Student: The target is a DUF1840 domain-containing protein from Burkholderiales: MLYKFKSKATGDLIMLEPNGRRVLQLIGKSPDPTGIIQPAQMPAAIAALEAAVAQEEAEHKAAEQEAEAKGEKLPPKADTVSLRQRAVPFIDMLRRSEAAGHDVVWGV

The starting antibody Fv, numbered sequentially along each chain, is: VH: EVQLVESGGGLVQPGGSLRLSCAASGFIFKFSQIHWVRQAPGKGLEWVASINLIVGSTSYADSVKGRFTISADTSKNTAYLQMNSLRAEDTAVYYCARQFDIYIRYWGQGTLVTVSS VL: DIQMTQSPSSLSASVGDRVTITCRASQSIYDFLAWYQQKPGKAPKLLIYSADKLQSGVPSRFSGSRSGTDFTLTISSLQPEDFATYYCQQADSSPRTFGQGTKVEIK

Modelled complex:
């Protein structure tokens, strides 16, 4: 139901299971119940998350521009939390953990 | 512009080997996830393998485990699929594809592999 | 492995018809589902991601929806260029799995 990410460099980060599964897949980790991200892996993981956020925002802007050109409104997405909102806390955890040389773990 | 160009397909006998290449451009290859997806003639799509270059991990469909190896050379922006112990049922068009977010978004043109006596 | 059961296997419809294609996952995949369009001799093209989000450049007559493990692709007014085969794919778990496809033929 929940992913709880831990690092000695930060407080714990809790995500609902679908959010945790998505961010783990974006950085190339299997969304297993337990796992680890080592400091050497963190620069690439941060870059992957930032690229995914940038692409989602670019796709949203393109959809807005296409709808505006057609005189349409995009439907409101009332229950949608953006990837940026989900990813920024995880990116912060990875940056702090990399700087301090500590692993990020979950399920332990 | 994202581009993926497959090559290396052809006719091969059962038990033979082929190596497919996927030349990539228009994105940061070393932070990417690359998939191979195949389609037998007149049939649907079947996922075959993936490589995550961020952590170096690989994954395979059960139908190809132990026979196929996905790899990459980041200095050449190229992914590979080494196919060994080929069988008639491996006959298909093989697509190289790039994941963005968790979804496969960009596809190459495909390369045909025919395994026949 | 997650089985994706797609229906119908084929259908024929007229230009202007509303077309509905369904895909059922054998277990929860959340909204981690994509729809692809494939025309003869071409690679698949992403239409819908996250179950209901329209890919850039895809006409607005395409839409997706989800109810639990049941997913629907709708073409609100079928056009001649929509003659193609459509596939769903789950993006939740390895191995990635596709539905068997739905061939849409224009009468």
């Amino acid at each position: 139901m929940l992913y709880k990410f831990k690092s000695k460099a930060t407080g714990d980060l809790i995500m609902l299971e679908p959010n945790g599964r998505r961010v783990l897949q974006l950085i190339g980790k299997s969304p297993d119940p337990t796992g680890i991200i080592q400091p050497a892996q963190m620069p690439a993981a941060i870059a992957a998350l930032e690229a995914a956020v940038a692409q989602e925002e670019a796709e949203h802007k393109a959809a807005e521009q296409e709808a505006e050109a057609k005189g349409e409104k995009l439907p409101p997405k009332a229950d949608t939390v953006s990837l940026r909102q989900r990813a920024v806390p995880f990116i912060d955890m990875l940056r702090r953990s990399e700087a301090a040389g500590h692993d990020v773990v979950w399920g332990v | 512009e994202v581009q993926l160009v497959e090559s290396g397909g052809g006719l091969v006998q059962p038990g033979g080997s082929l190596r497919l290449s996927c030349a990539a451009s228009g994105f940061i290859f070393k932070f990417s996830q690359i998939h191979w997806v195949r389609q037998a003639p007149g049939k649907g799509l079947e996922w075959v393998a993936s490589i995550n270059l961020i952590v170096g991990s690989t994954s395979y469909a059960d139908s190809v485990k132990g026979r196929f190896t996905i790899s990459a050379d980041t200095s050449k922006n190229t992914a590979y699929l080494q196919m060994n112990s080929l069988r008639a049922e491996d006959t298909a068009v093989y697509y190289c594809a790039r994941q963005f977010d968790i979804y496969i978004r960009y596809w190459g043109q495909g390369t045909l592999v025919t395994v026949s006596s | 492995d997650i089985q994706m059961t797609q229906s119908p296997s084929s259908l024929s419809a007229s230009v202007g018809d509303r077309v509905t294609i369904t895909c059922r996952a054998s277990q929860s995949i959340y909204d981690f589902l994509a729809w692809y369009q494939q025309k003869p001799g071409k690679a698949p093209k992403l239409l819908i991601y996250s179950a209901d989000k329209l890919q850039s450049g895809v006409p607005s007559r395409f839409s997706g929806s989800r109810s639990g493990t049941d997913f629907t692709l709708t073409i609100s007014s079928l056009q001649p260029e929509d003659f193609a085969t459509y596939y769903c794919q789950q993006a939740d778990s390895s191995p990635r799995t596709f539905g068997q496809g739905t061939k849409v033929e224009i009468k």

All structures and outcomes here are computed predictions, with no binding measurements behind them.

Heavy D101 forms a salt bridge with target R22, contacts L26 and lies near the like-charged E56. How does heavy D101N rate?

Tutor: Harmful, most likely. Asparagine keeps the L26 contact but loses the salt bridge, apparently without compensation. The starting design remains our reference.

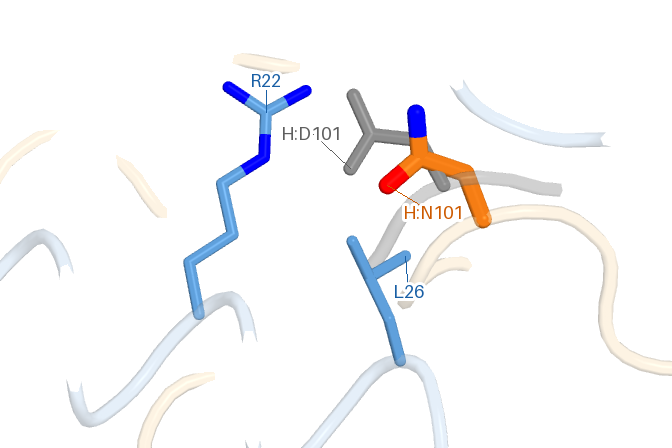
Heavy D101N beside R22 and L26, with the old side chain gray, the new one orange and target residues blue. Here and below, any dashes link polar atoms that lie close in one sampled model; a bond that most other predictions lack is treated as absent in the text.

Student: Light D92 pairs with target R21 and hydrogen-bonds through its backbone to R21 and Q25. Will heavy D101N/light D92Y engage the target more strongly?

Tutor: No, less strongly, the prediction says. The variant has no reliable placement on the target, perhaps because both arginines lose their acidic partners.

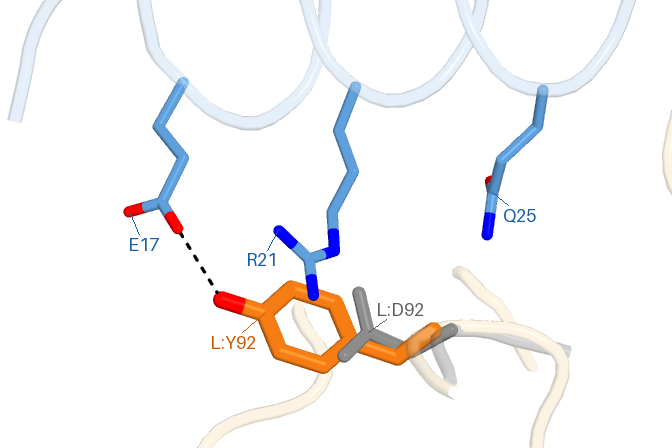
Light D92Y with target E17, R21 and Q25.

Student: Light Y49, in the framework, hydrogen-bonds to target E59. Summarise the consequence of light Y49R.

Tutor: Greatly enhanced predicted binding, so this becomes the reference. The arginine only grazes target E56 and E59, but light S56 gains hydrogen bonds to E59 and light K53 meets target K77. Positive charge probably suits this acidic stretch.

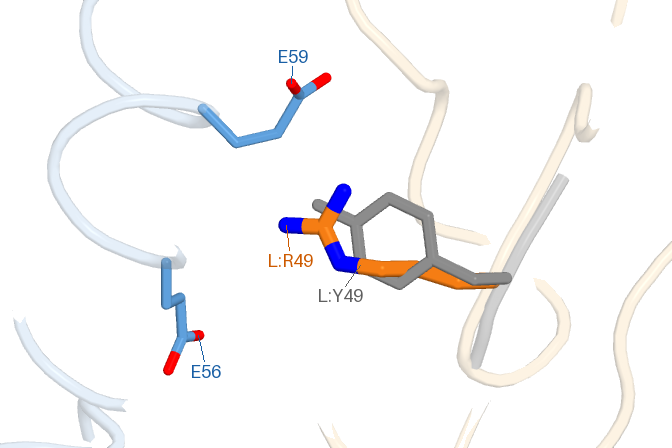
Light Y49R with target E56 and E59.

Student: Suppose heavy D101, still paired with target R22, becomes leucine. Is heavy D101L an upgrade?

Tutor: More of a wash in the model, and the reference stands. Leucine rests against target A52 and E56, and its backbone hydrogen-bonds to Q55. These contacts may repay the lost salt bridge.

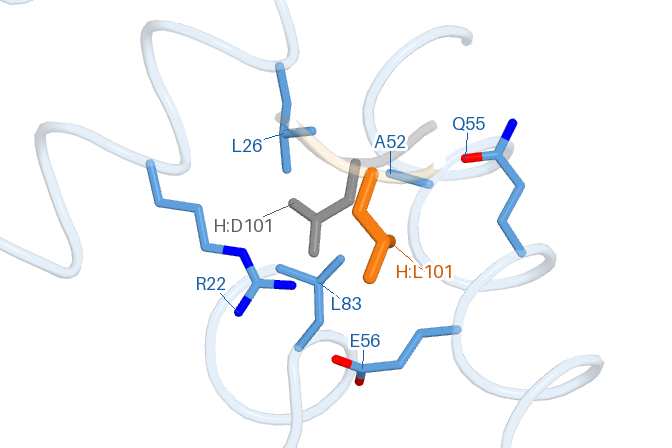
Heavy D101L among target R22, L26, A52, Q55, E56 and L83.

Student: Light F32 lies against target P18. Briefly: light F32W and binding?

Tutor: Predicted to impair it severely. No convincing bound arrangement emerges; the larger ring may not fit against this helix.

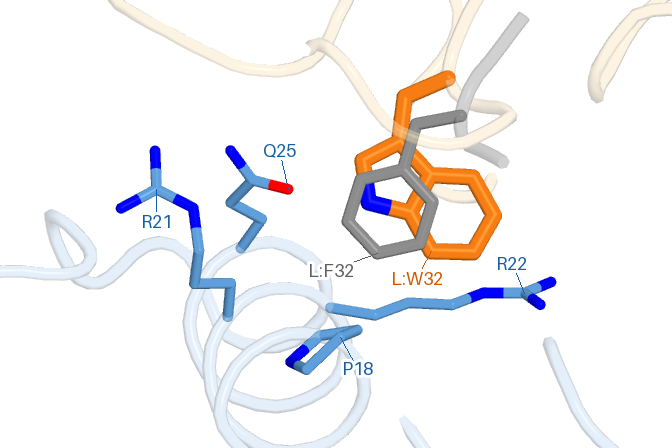
Light F32W with target P18, R21, R22 and Q25.

Student: Heavy N52 touches target G28 and hydrogen-bonds to its backbone. Rate heavy N52H.

Tutor: Beneficial, most likely, and it joins the reference. Histidine still touches G28 but bonds to the L26 backbone instead. Heavy F31, I54 and V55 rearrange over the target's A44, A47 and A51, so the loops may sit more comfortably.

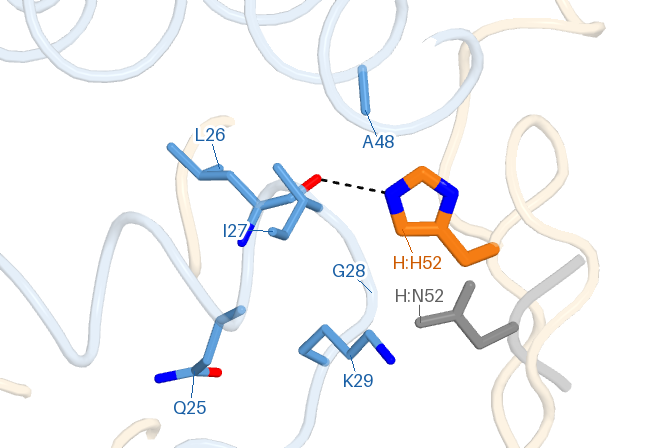
Heavy N52H with target Q25 through K29 and A48.

Student: Heavy I102 contacts target Q25. Light Y30 covers target E17, P18 and R21, hydrogen-bonding to E17. Will heavy I102L/light Y30F bind more strongly?

Tutor: Yes, more strongly by prediction, and both carry forward. Leucine reaches target R22, Q25 and L26, while phenylalanine keeps the ring's contacts without the hydrogen bond. Leucine's shape may fit the helix better, but neither replacement is assessed alone.

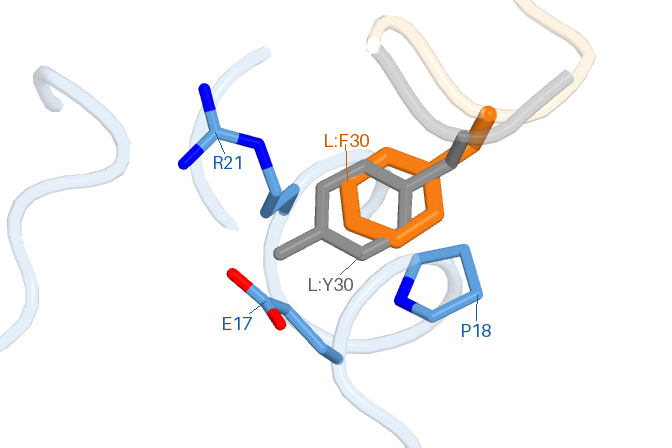
Light Y30F with target E17, P18 and R21.

Student: Heavy F100 lies along target Q55, E56 and E59, and light D92 still pairs with R21. Summarise heavy F100L/light D92V.

Tutor: Sharply reduced predicted binding. Leucine misses E56, valine keeps only the backbone bond to Q25, and heavy Q99 loses its bond to target Q55. The missing ring, the missing charge or both could be responsible.

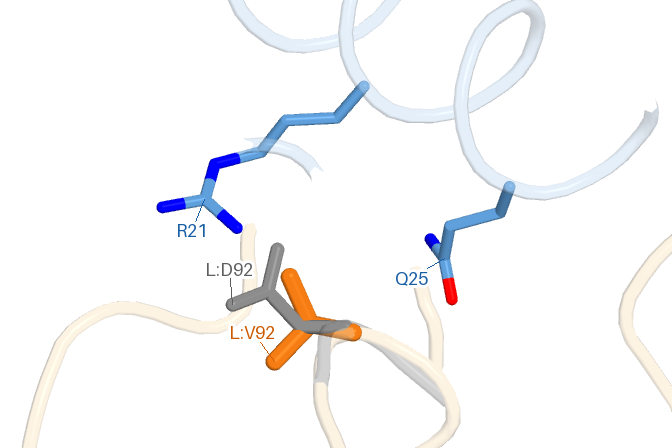
Light D92V with target R21 and Q25.

Student: Light F30 covers target E17, P18 and R21, while light P95 makes no lasting contact. Would light F30Y/P95L be an upgrade?

Tutor: No, a predicted wash, so neither is kept. Tyrosine restores the E17 hydrogen bond, and leucine makes no lasting contact either. That bond seems to be worth little, unless other changes mask it.

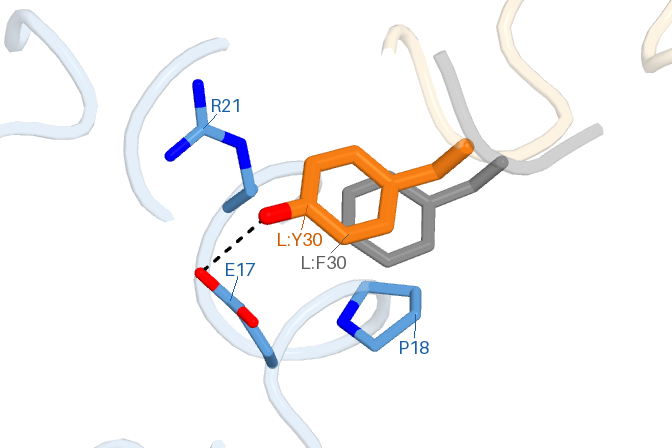
Light F30Y with target E17, P18 and R21.

Student: Heavy H52 meets target G28 and the L26 backbone; heavy L102 meets R22, Q25 and L26. Briefly: heavy H52R/L102F?

Tutor: It impairs predicted binding badly, leaving no trustworthy placement. Both side chains grow, so crowding is plausible, though their effects cannot be separated.

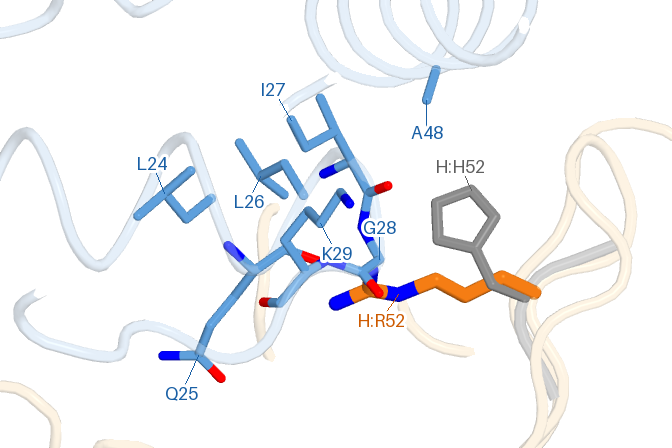
Heavy H52R laid onto the reference's pose, with target L24 through K29 and A48.

Student: Light F30 has those same three contacts, and light S93 just brushes target R21 and Q25. Rate light F30M/S93D.

Tutor: Neutral, most likely, leaving the reference unchanged. Methionine covers target E17, P18 and R21 too, suggesting that hydrophobic bulk suffices there. The aspartate finds no steady partner.

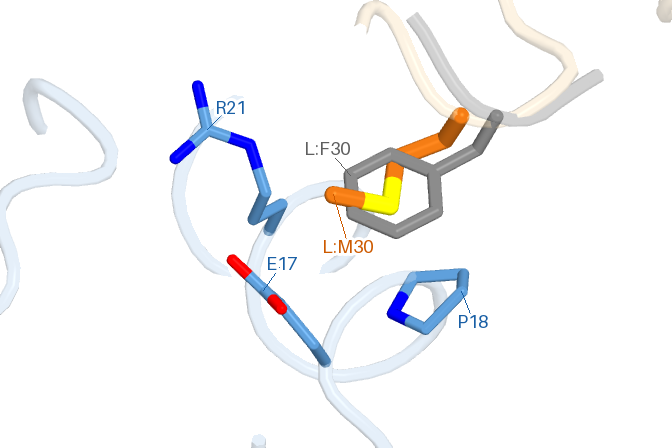
Light F30M with target E17, P18 and R21.

Student: Heavy K30 has no persistent target contact. Will heavy K30G bind more strongly?

Tutor: No, about as strongly in the model, and it is not adopted. Glycine makes no contact either, which probably explains the indifference.

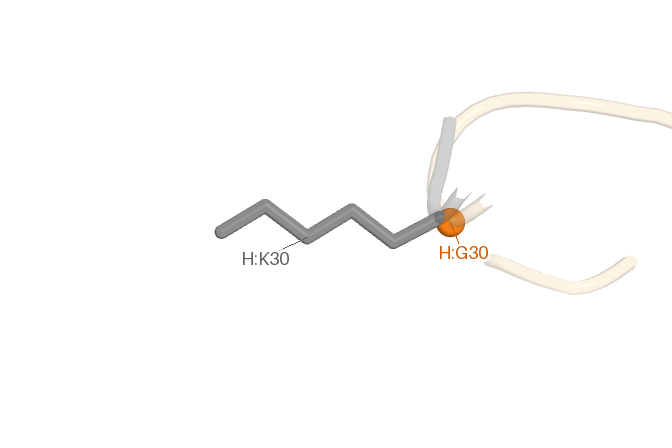
Heavy K30G, with no target residue near enough to draw.

Student: Heavy Y106 presses against target E59 and hydrogen-bonds to it. Summarise heavy Y106A.

Tutor: Greatly reduced predicted binding. Alanine loses both interactions, heavy Q99 lets go of target Q55, and heavy L102 leaves L26. The tyrosine may both hold E59 and brace CDR-H3.

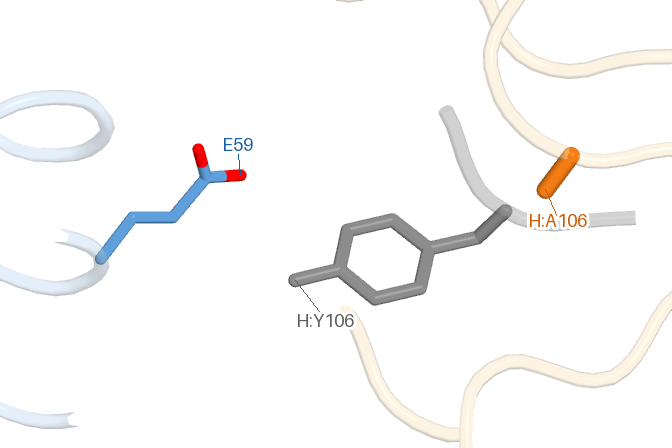
Heavy Y106A with target E59.

Student: Heavy D101 pairs with target R22 near E56. Light S56 now touches target A63 and hydrogen-bonds to E66. Is heavy D101L/light S56G an upgrade?

Tutor: No, a large predicted downgrade. Leucine again reaches target A52, Q55 and E56, but glycine loses the serine's contacts. Since heavy D101L alone is neutral, suspicion falls on light S56G, although that comparison uses an earlier reference.

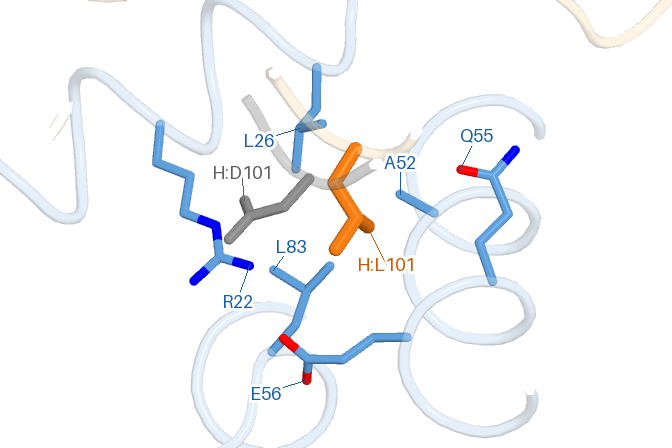
Heavy D101L among target R22, L26, A52, Q55, E56 and L83.

Student: Heavy H52 holds target L26 and G28, and heavy D101 holds R22. Briefly: heavy H52Y/D101N?

Tutor: Expected to impair binding greatly. Tyrosine keeps the L26 backbone bond and touches L26 and G28, but asparagine loses the salt bridge and only skims the target. Heavy D101N is also unfavorable alone, so the tyrosine's share is unclear.

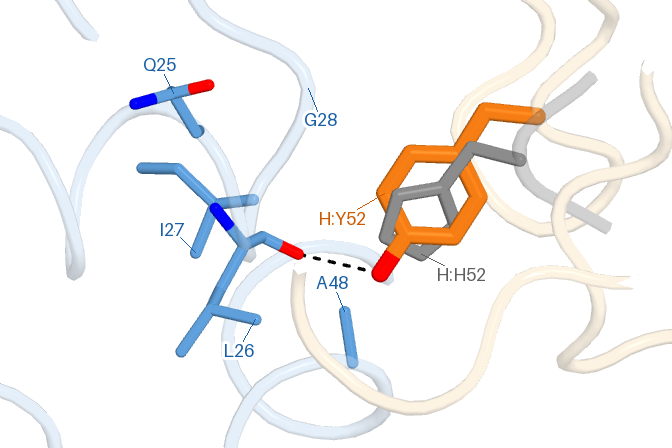
Heavy H52Y with target Q25 through G28 and A48.

Student: Which design comes out best, and what does this target want?

Tutor: The best carries heavy N52H/I102L and light Y30F/Y49R. It has a confidently modelled interface and is predicted to bind far better than the start.

Its sequence is: VH: EVQLVESGGGLVQPGGSLRLSCAASGFIFKFSQIHWVRQAPGKGLEWVASIHLIVGSTSYADSVKGRFTISADTSKNTAYLQMNSLRAEDTAVYYCARQFDLYIRYWGQGTLVTVSS VL: DIQMTQSPSSLSASVGDRVTITCRASQSIFDFLAWYQQKPGKAPKLLIRSADKLQSGVPSRFSGSRSGTDFTLTISSLQPEDFATYYCQQADSSPRTFGQGTKVEIK

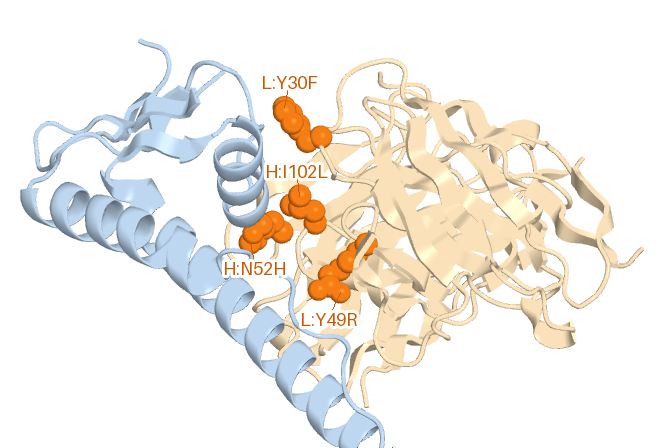
The final complex, with the target pale blue, the binder pale orange and side chains that differ from the start as orange spheres.

Tutor: Along the target's helix from E17 to L26, the predictions favor acids facing the arginines: light D92 for R21 and heavy D101 for R22. Leucine can substitute at heavy 101, apparently through other contacts, whereas asparagine fares poorly. They also favor moderate hydrophobic bulk, with phenylalanine at light 32, leucine at heavy 102 and some freedom at light 30.

Heavy H52 suits the target backbone around L26 and G28, while heavy F31 and I54 cover the alanines from A44 to A51. Along the acidic stretch from E56 to E66, the predictions favor arginine at light 49, alongside heavy F100, R105 and Y106 and light S56.

They argue against tryptophan at light 32, enlarging heavy 52 and 102 together, and stripping away the side chains that hold target E59 and E66.